Side-chain substitutions in a minibinder for TsaE

The target is the tRNA threonylcarbamoyladenosine biosynthesis protein TsaE from Bacteriovoracales.

Target sequence: MSEKLIREWKKVFAADLAYVAHEMKDAVNPKALILLDGPMGAGKTTFAKTFISDDETFSPSYAVLSETNTVLHADFYRLKNSDEIYHLELPLYLEDKNYFLVEWGKAYLKTILKELPEEFDVYALEIEVNSQAQKEDDDKSSFSRNFTLKKLEEY

Starting binder sequence: KTPRAIARSAAERMRIYYPIFRDHYRQFKRSGGRERLEWAARAIRVEKAIRRAAERGRSFMTEEDEEAVRIAERLRREIIREISQ

Predicted starting complex, target first:
């Protein structure tokens, strides 16, 4: 599998997320799967919510999925194995979506790709927390992040 | 993945979706109360997927496929009419 660097954003704070999401929509070619990669607390869910904030959100059919008119969002943190993915009926949800955002999907990428409609391109957004030596009571949510967007090819 | 491969794949997905839609429609017709509304929602979602896949896969669809799309659309309208009564 090869990866092509598309864009980087350095020193991102919470106030910058809408700007990053807007620029990301311009940098990817929809239809796009975007794997949100990073450690617990890196801001994956907050970014995903910012990405979809301009769309109408409606009830998911499954607890692990949520959707808007243009985005399907999945958080696979609590999945027990890859076979559970086949029960989510992903192609049915994805037929009318431009973006598929997946938290904790890296371990399941092979299975996700089997279910992904052919027209989707695959990207990974790597989120790194910029830790700084601070007082022991500092909130990690105040640290900046570096975002790296890559396109996955030959997969 | 070429435009031709994308279109072929989409037509194949539409063919997979159609019998799923027919099953959900059948369940809707057999059900009452809250269960009936749940089957209606499921059937409507599958019909939308049929239309989207058909749009992308038009060049690989047969006359039989086109008829399936028309039937699904007609039955979806009937579902909407019945749950609006």
């Amino acid at each position: 599998m090869s990866e092509k660097l598309i864009r980087e954003w350095k020193k991102v704070f919470a106030a910058d997320l809408a700007y990053v999401a807007h620029e990301m929509k311009d940098a990817v070619n929809p239809k796009a799967l975007i794997l949100l990669d990073g450690p617990m607390g890196a801001g994956k869910t907050t970014f995903a919510k910012t990405f979809i904030s301009d769309d109408e959100t409606f009830s998911p059919s499954y607890a692990v999925l949520s959707e808007t008119n243009t985005v399907l969002h999945a958080d696979f943190y609590r999945l027990k194995n890859s076979d559970e993915i086949y029960h989510l009926e992903l192609p049915l949800y994805l037929e009318d979506k431009n973006y598929f955002l997946v938290e904790w999907g890296k371990a399941y990428l092979k299975t996700i790709l089997k279910e992904l409609p052919e027209e989707f391109d695959v990207y990974a957004l790597e989120i790194e927390v910029n830790s700084q030596a601070q007082k022991e009571d500092d909130d990690k949510s105040s640290f900046s992040r570096n975002f790296t967007l890559k396109k996955l090819e030959e997969y | 993945k070429t435009p031709r491969a994308i279109a072929r794949s989409a037509a194949e997905r539409m063919r997979i979706y159609y019998p799923i839609f027919r099953d959900h429609y059948r369940q809707f017709k057999r059900s009452g109360g809250r269960e009936r509304l749940e089957w209606a929602a499921r059937a409507i979602r599958v019909e939308k997927a049929i239309r989207r896949a058909a749009e992308r896969g038009r060049s690989f669809m047969t006359e039989e496929d086109e008829e399936a799309v028309r039937i699904a659309e007609r039955l979806r309208r009937e579902i909407i009419r019945e749950i609006s009564q």

All structures and binding outcomes here are computed predictions, not measurements.

Problem: The starting binder is the current lead. What does Tyr17Leu+Lys48Arg, with one substitution in each of its first two helices, do?

Solution: The modelled interaction gets much weaker. Binder Tyr17 lies against target Leu92 and hydrogen-bonds to target Glu95, while binder Lys48 forms a salt bridge with target Asp96. The variant cannot be placed reliably. Arginine keeps the charge, so the lost tyrosine is the likelier cause, though the pair does not separate them.

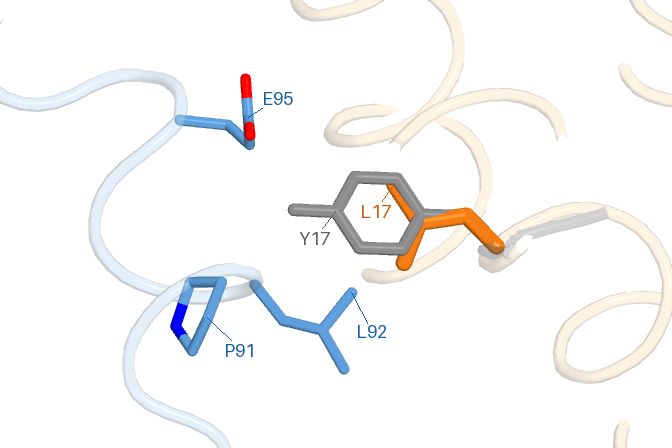
Tyr17Leu overlaid on the earlier pose, with the old side chain gray, the new one orange and target Pro91, Leu92 and Glu95 blue. Throughout, dashed lines are the polar contacts of just the one model drawn; the text goes by what most predictions agree on, which may be fewer bonds.

Problem: How does the binder respond to Ala49Gly in helix 2?

Solution: Predicted binding becomes far weaker. The alanine methyl group rests on target Leu92 and Glu95, and without it no dependable bound arrangement emerges. Glycine probably removes useful packing and may also loosen the helix.

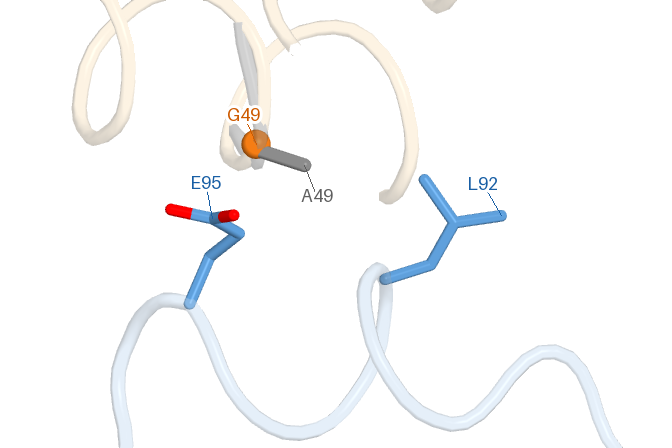
Ala49Gly superimposed on the earlier pose, beside target Leu92 and Glu95.

Problem: What follows from Ile6Arg, which adds a positive charge to helix 1?

Solution: The modelled interaction weakens, and the starting binder remains the current lead. Its Ile6 sits against target Glu118 and Glu119. Arginine might seem a natural partner for them, yet the variant's placement is uncertain. This position may depend more on nonpolar contact with the glutamates' carbon atoms than on their charge.

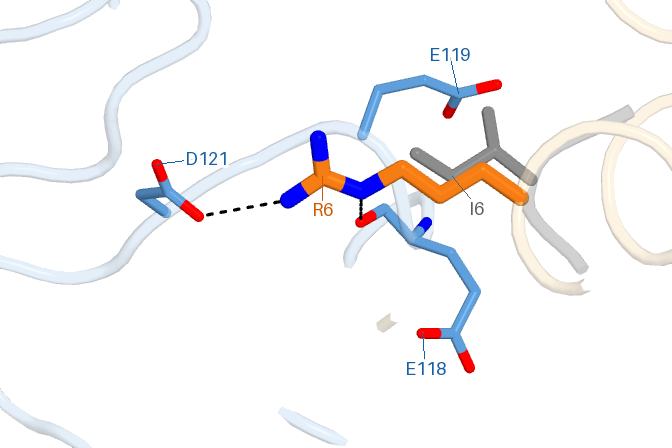
Ile6Arg with target Glu118, Glu119 and Asp121.

Problem: Arg52Ala shortens a side chain in helix 2. Which way does the prediction move?

Solution: The modelled interaction gets much stronger, and this variant becomes the current lead. Binder Arg52 leans on target Glu95 without forming a salt bridge. Alanine keeps that contact and also meets target Asp96, although binder Ile6 loses touch with target Glu118. A small, helix-favoring residue plausibly lets the surfaces fit together more easily.

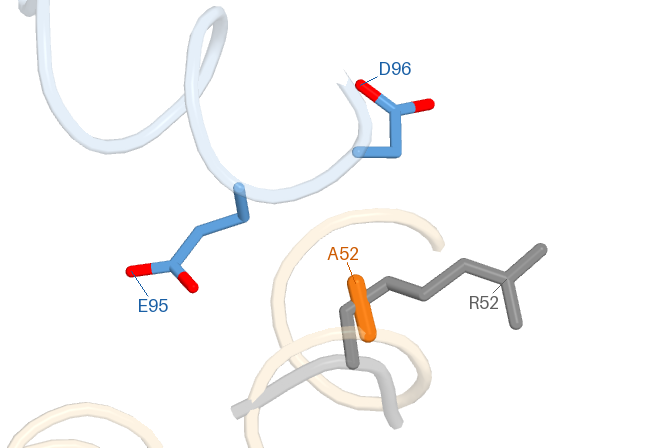
Arg52Ala next to target Glu95 and Asp96.

Problem: With Ala52 in place, what is the effect of Ser9Thr in helix 1?

Solution: The result is a much weaker modelled interaction. Both serine and threonine touch target Glu118, and binder Arg45 even gains a salt bridge to target Asp96, so the contacts do not explain the drop. One possibility is that threonine, which branches near the backbone, suits this helical site poorly.

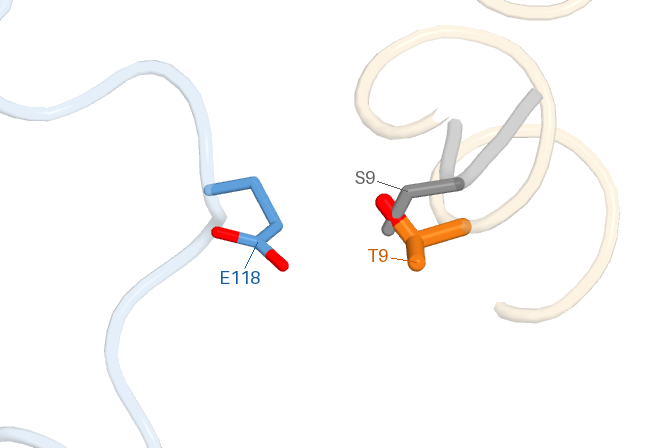
Ser9Thr beside target Glu118.

Problem: What happens when Ile6Glu puts a negative charge in helix 1?

Solution: Computed binding weakens sharply. In the current lead, Ile6 rests against target Glu119, whereas the variant has no trustworthy position on the target. Repulsion from target Glu118 and Glu119 is a reasonable inference. Since arginine also does poorly here, loss of the nonpolar side chain probably contributes too.

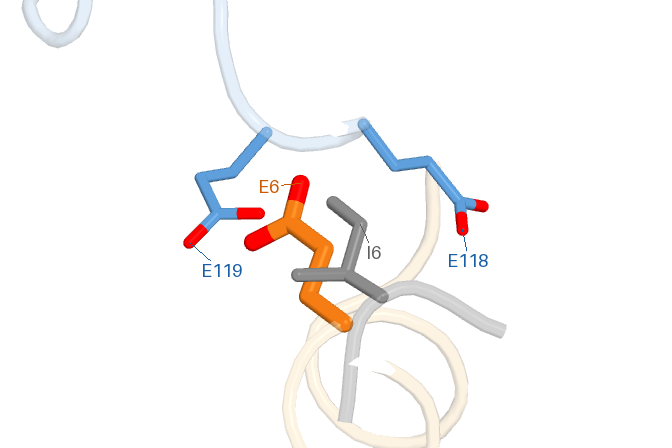
Ile6Glu with target Glu118 and Glu119.

Problem: Arg56Glu reverses a charge in helix 2. How does this variant fare?

Solution: Its modelled interaction is far weaker. Binder Arg56 forms a salt bridge with target Glu119 while lying against the like-charged target Lys31. Glutamate could in principle pair with that lysine, but no reliable complex is predicted. The nearby acidic residues seem to matter more than the lone lysine.

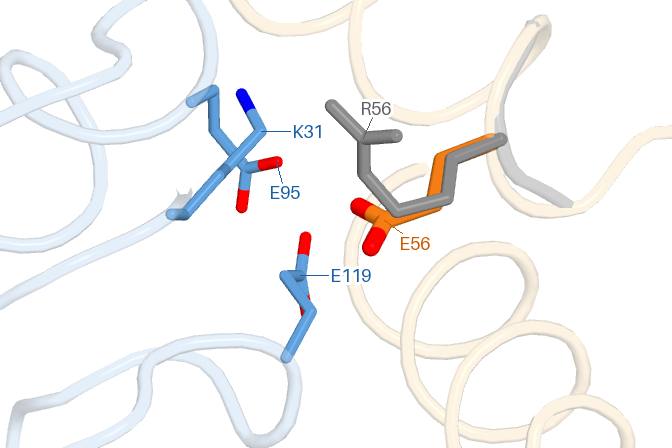
Arg56Glu laid over the earlier pose, with target Lys31, Glu95 and Glu119.

Problem: What comes of trimming a helix 2 side chain with Val46Ala?

Solution: The modelled interaction strengthens, and the variant takes over as the current lead. Valine and alanine both only graze target Leu92, so the differences appear elsewhere. Binder Lys1 now touches target Glu119 and hydrogen-bonds to its backbone, binder Ser9 gains a hydrogen bond to target Glu118, and binder Ala49 leaves target Glu95. The smaller residue may allow the binder to settle differently.

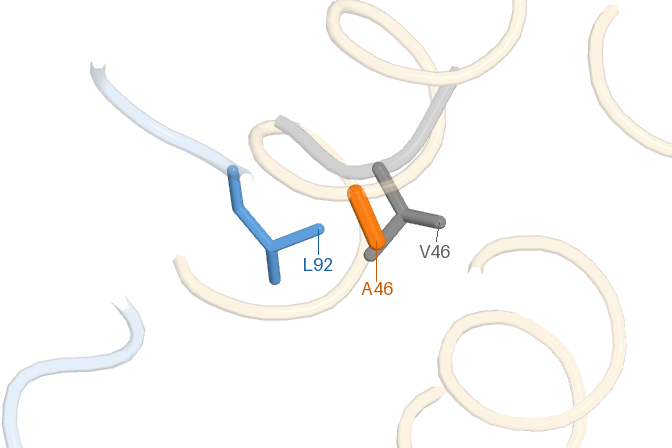
Val46Ala near target Leu92.

Problem: How does the current lead respond to Ala5Ser+Arg13Pro, both in helix 1?

Solution: Predicted binding gets much weaker. Binder Ala5 hardly reaches target Glu118, but binder Arg13 bridges to target Glu95 and Glu119 and lies on target Pro117. The variant finds no convincing placement. Proline removes the charge and tends to break helices, making it the main suspect, although neither substitution is tested alone.

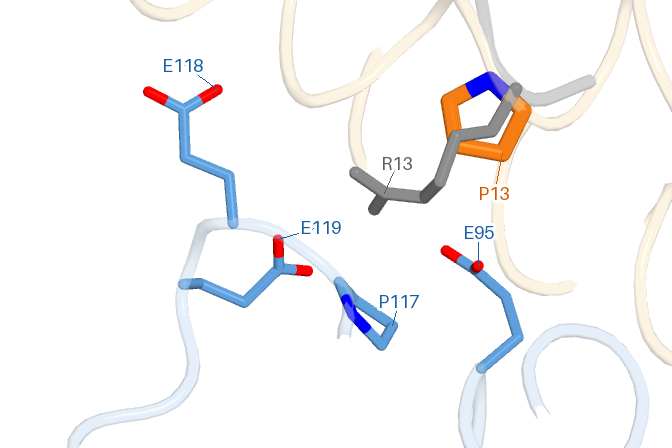
Arg13Pro overlaid on the earlier pose, with target Glu95, Pro117, Glu118 and Glu119.

Problem: What about Arg13Lys+His24Arg, another pair in helix 1?

Solution: Here too the modelled interaction is much weaker. Binder Lys13 keeps the salt bridges to target Glu95 and Glu119 but loses the contact with target Pro117. At binder position 24, a hydrogen bond to target Glu89 becomes a salt bridge. Binder Arg45 gains links to target Asp96 and the Leu92 backbone, while binder Ser9 and Tyr17 lose packing and binder Lys48 loses its salt bridge. Charge pairing apparently cannot replace fit, but either substitution could be responsible.

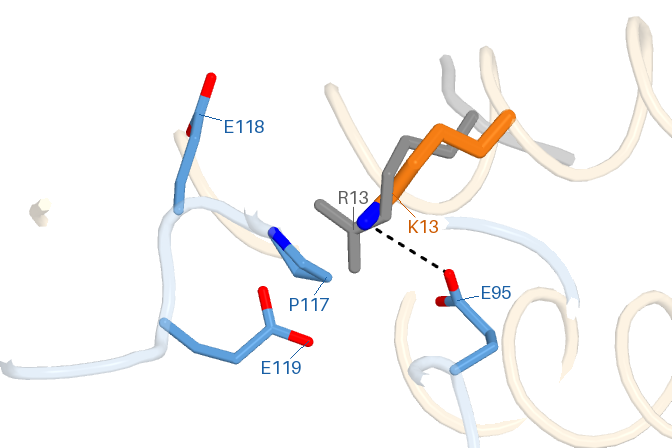
Arg13Lys among target Glu95, Pro117, Glu118 and Glu119.

Problem: Ala46His introduces a ring into helix 2. What is the outcome?

Solution: A far weaker interaction is predicted. Binder Ala46 just brushes target Leu92, and with histidine the binding geometry becomes uncertain. Because alanine outperforms both valine and histidine, there is probably little room at this position.

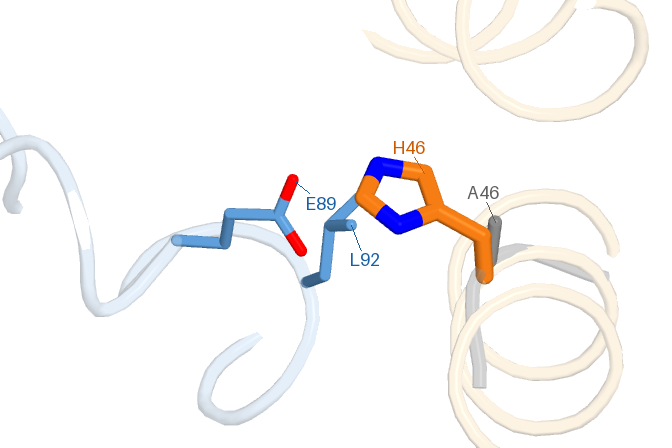
Ala46His superimposed on the earlier pose, near target Glu89 and Leu92.

Problem: What does Ala46Val+Arg56Ala, both in helix 2, do to the current lead?

Solution: It makes the modelled interaction much weaker. Binder Arg56 forms salt bridges with target Glu95 and Glu119 and hydrogen-bonds to the Glu95 backbone, whereas alanine makes no lasting contact. Binder Val46 still only skims target Leu92. Elsewhere, binder Ala49 regains target Glu95, but binder Lys1 and Tyr17 lose target Glu119 and Pro91, respectively. Losing the arginine is probably costly, though restoring valine also undoes an earlier gain.

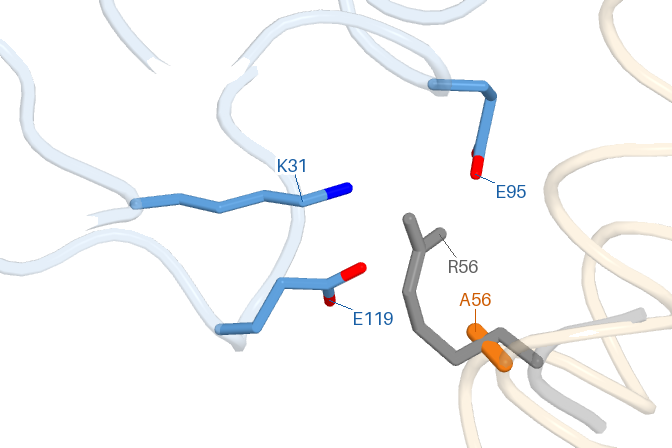
Arg56Ala with target Lys31, Glu95 and Glu119.

Problem: Ile6Leu+Ile20Lys replaces two isoleucines in helix 1. How does it compare?

Solution: The modelled interaction gets stronger, and both substitutions join the current lead. Binder Leu6 touches target Glu118 as well as Glu119. Binder position 20 trades a marginal contact with target Leu92 for one with target Glu89. Binder Arg45 gains a salt bridge to target Asp96 and binder Ala49 meets target Glu95, while binder Lys1 releases target Glu119. Better leucine packing or lysine's attraction to an acidic surface could each contribute.

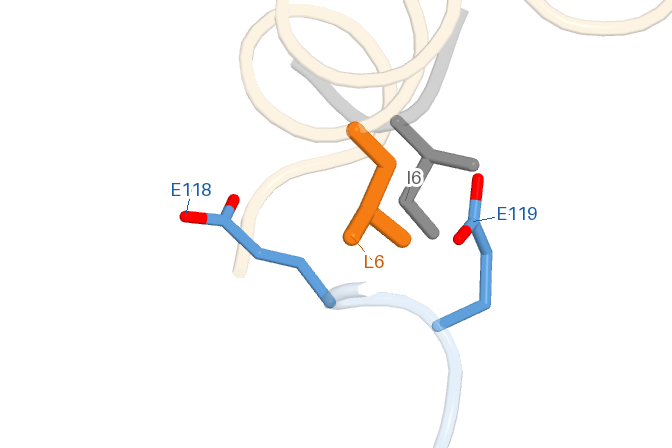
Ile6Leu beside target Glu118 and Glu119.

Problem: What happens when Lys48Met removes a charge from helix 2?

Solution: The modelled interaction is essentially unchanged, and the current lead keeps Lys48. Methionine gives up the salt bridge to target Asp96 and scarcely reaches that residue, while binder Ala52 comes into contact with it. The bridge seems dispensable, perhaps because binder Arg45 also pairs with this aspartate.

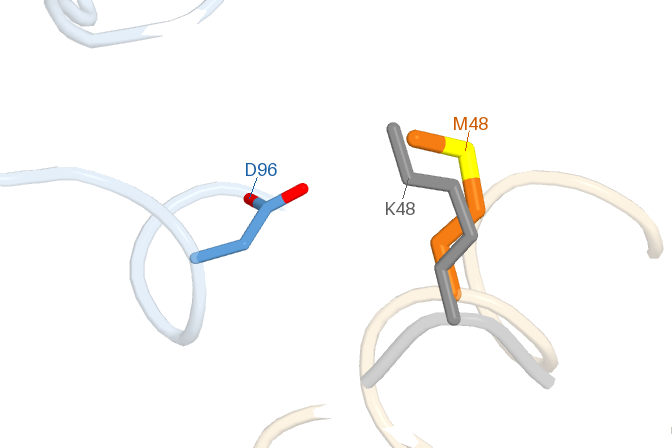
Lys48Met next to target Asp96.

Problem: How does Arg42Val+Arg45Phe, which makes helix 2 more hydrophobic, affect the prediction?

Solution: Modelled binding turns far weaker. Binder Arg42 pairs with target Glu89. Binder Arg45 pairs with target Glu67 and Asp96 and lies along target Leu92 and Tyr93, despite the nearby positive charge of target Lys97. The variant has no well-defined bound position. Lost salt bridges are a likely cause, but each arginine's share is unknown.

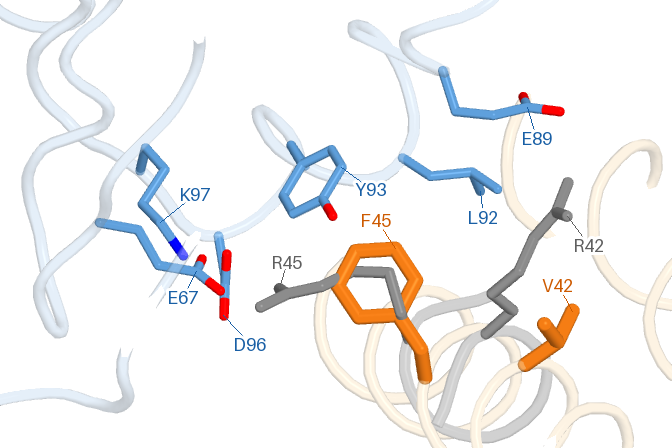
Arg42Val+Arg45Phe with target Glu67, Glu89, Leu92, Tyr93, Asp96 and Lys97.

Problem: What is the effect of Tyr17Asp in helix 1?

Solution: The modelled interaction weakens greatly. Binder Tyr17 covers target Pro91, Leu92 and Glu95 and hydrogen-bonds to that glutamate, while the variant cannot be positioned with confidence. Aspartate presumably forfeits the ring's packing and brings a negative charge toward target Glu95.

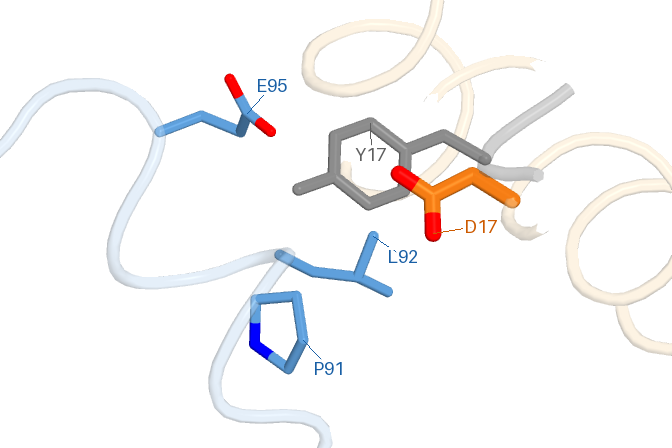
Tyr17Asp near target Pro91, Leu92 and Glu95.

The best variant overall carries Ile6Leu+Ile20Lys+Val46Ala+Arg52Ala. Its interface is confidently predicted, and its modelled interaction is much stronger than the starting binder's.

Final binder sequence: KTPRALARSAAERMRIYYPKFRDHYRQFKRSGGRERLEWAARAIRAEKAIRAAAERGRSFMTEEDEEAVRIAERLRREIIREISQ

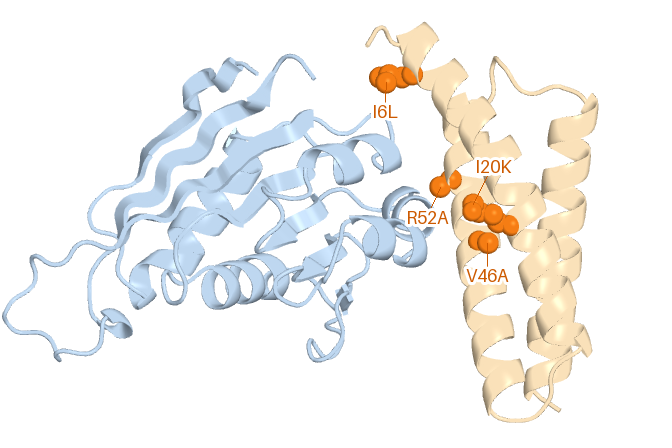
The whole final complex, with the target pale blue, the binder pale orange and side chains that differ from the start as orange spheres.

For this target, the predictions favor positive side chains facing an acidic surface, together with close packing around target Pro91 and Leu92. Binder Arg13 and Arg56 engage target Glu95 and Glu119, while binder Arg42 and Arg45 between them reach target Glu89, Glu67 and Asp96. Binder Tyr17 supplies both a ring and a hydrogen bond. At the edges, binder Lys1 holds the target loop from Glu118 to Asp121, and binder His24 hydrogen-bonds to target Glu89, though neither is tested alone.

The predictions also favor alanine at binder positions 46, 49 and 52, serine over threonine at 9, and an aliphatic residue at 6, with the charge at 48 optional. They argue against bulk at 46 or 52, either charge at 6, acidic residues at 17 or 56, glycine or proline in the contacting helices, and replacing the arginines that form salt bridges.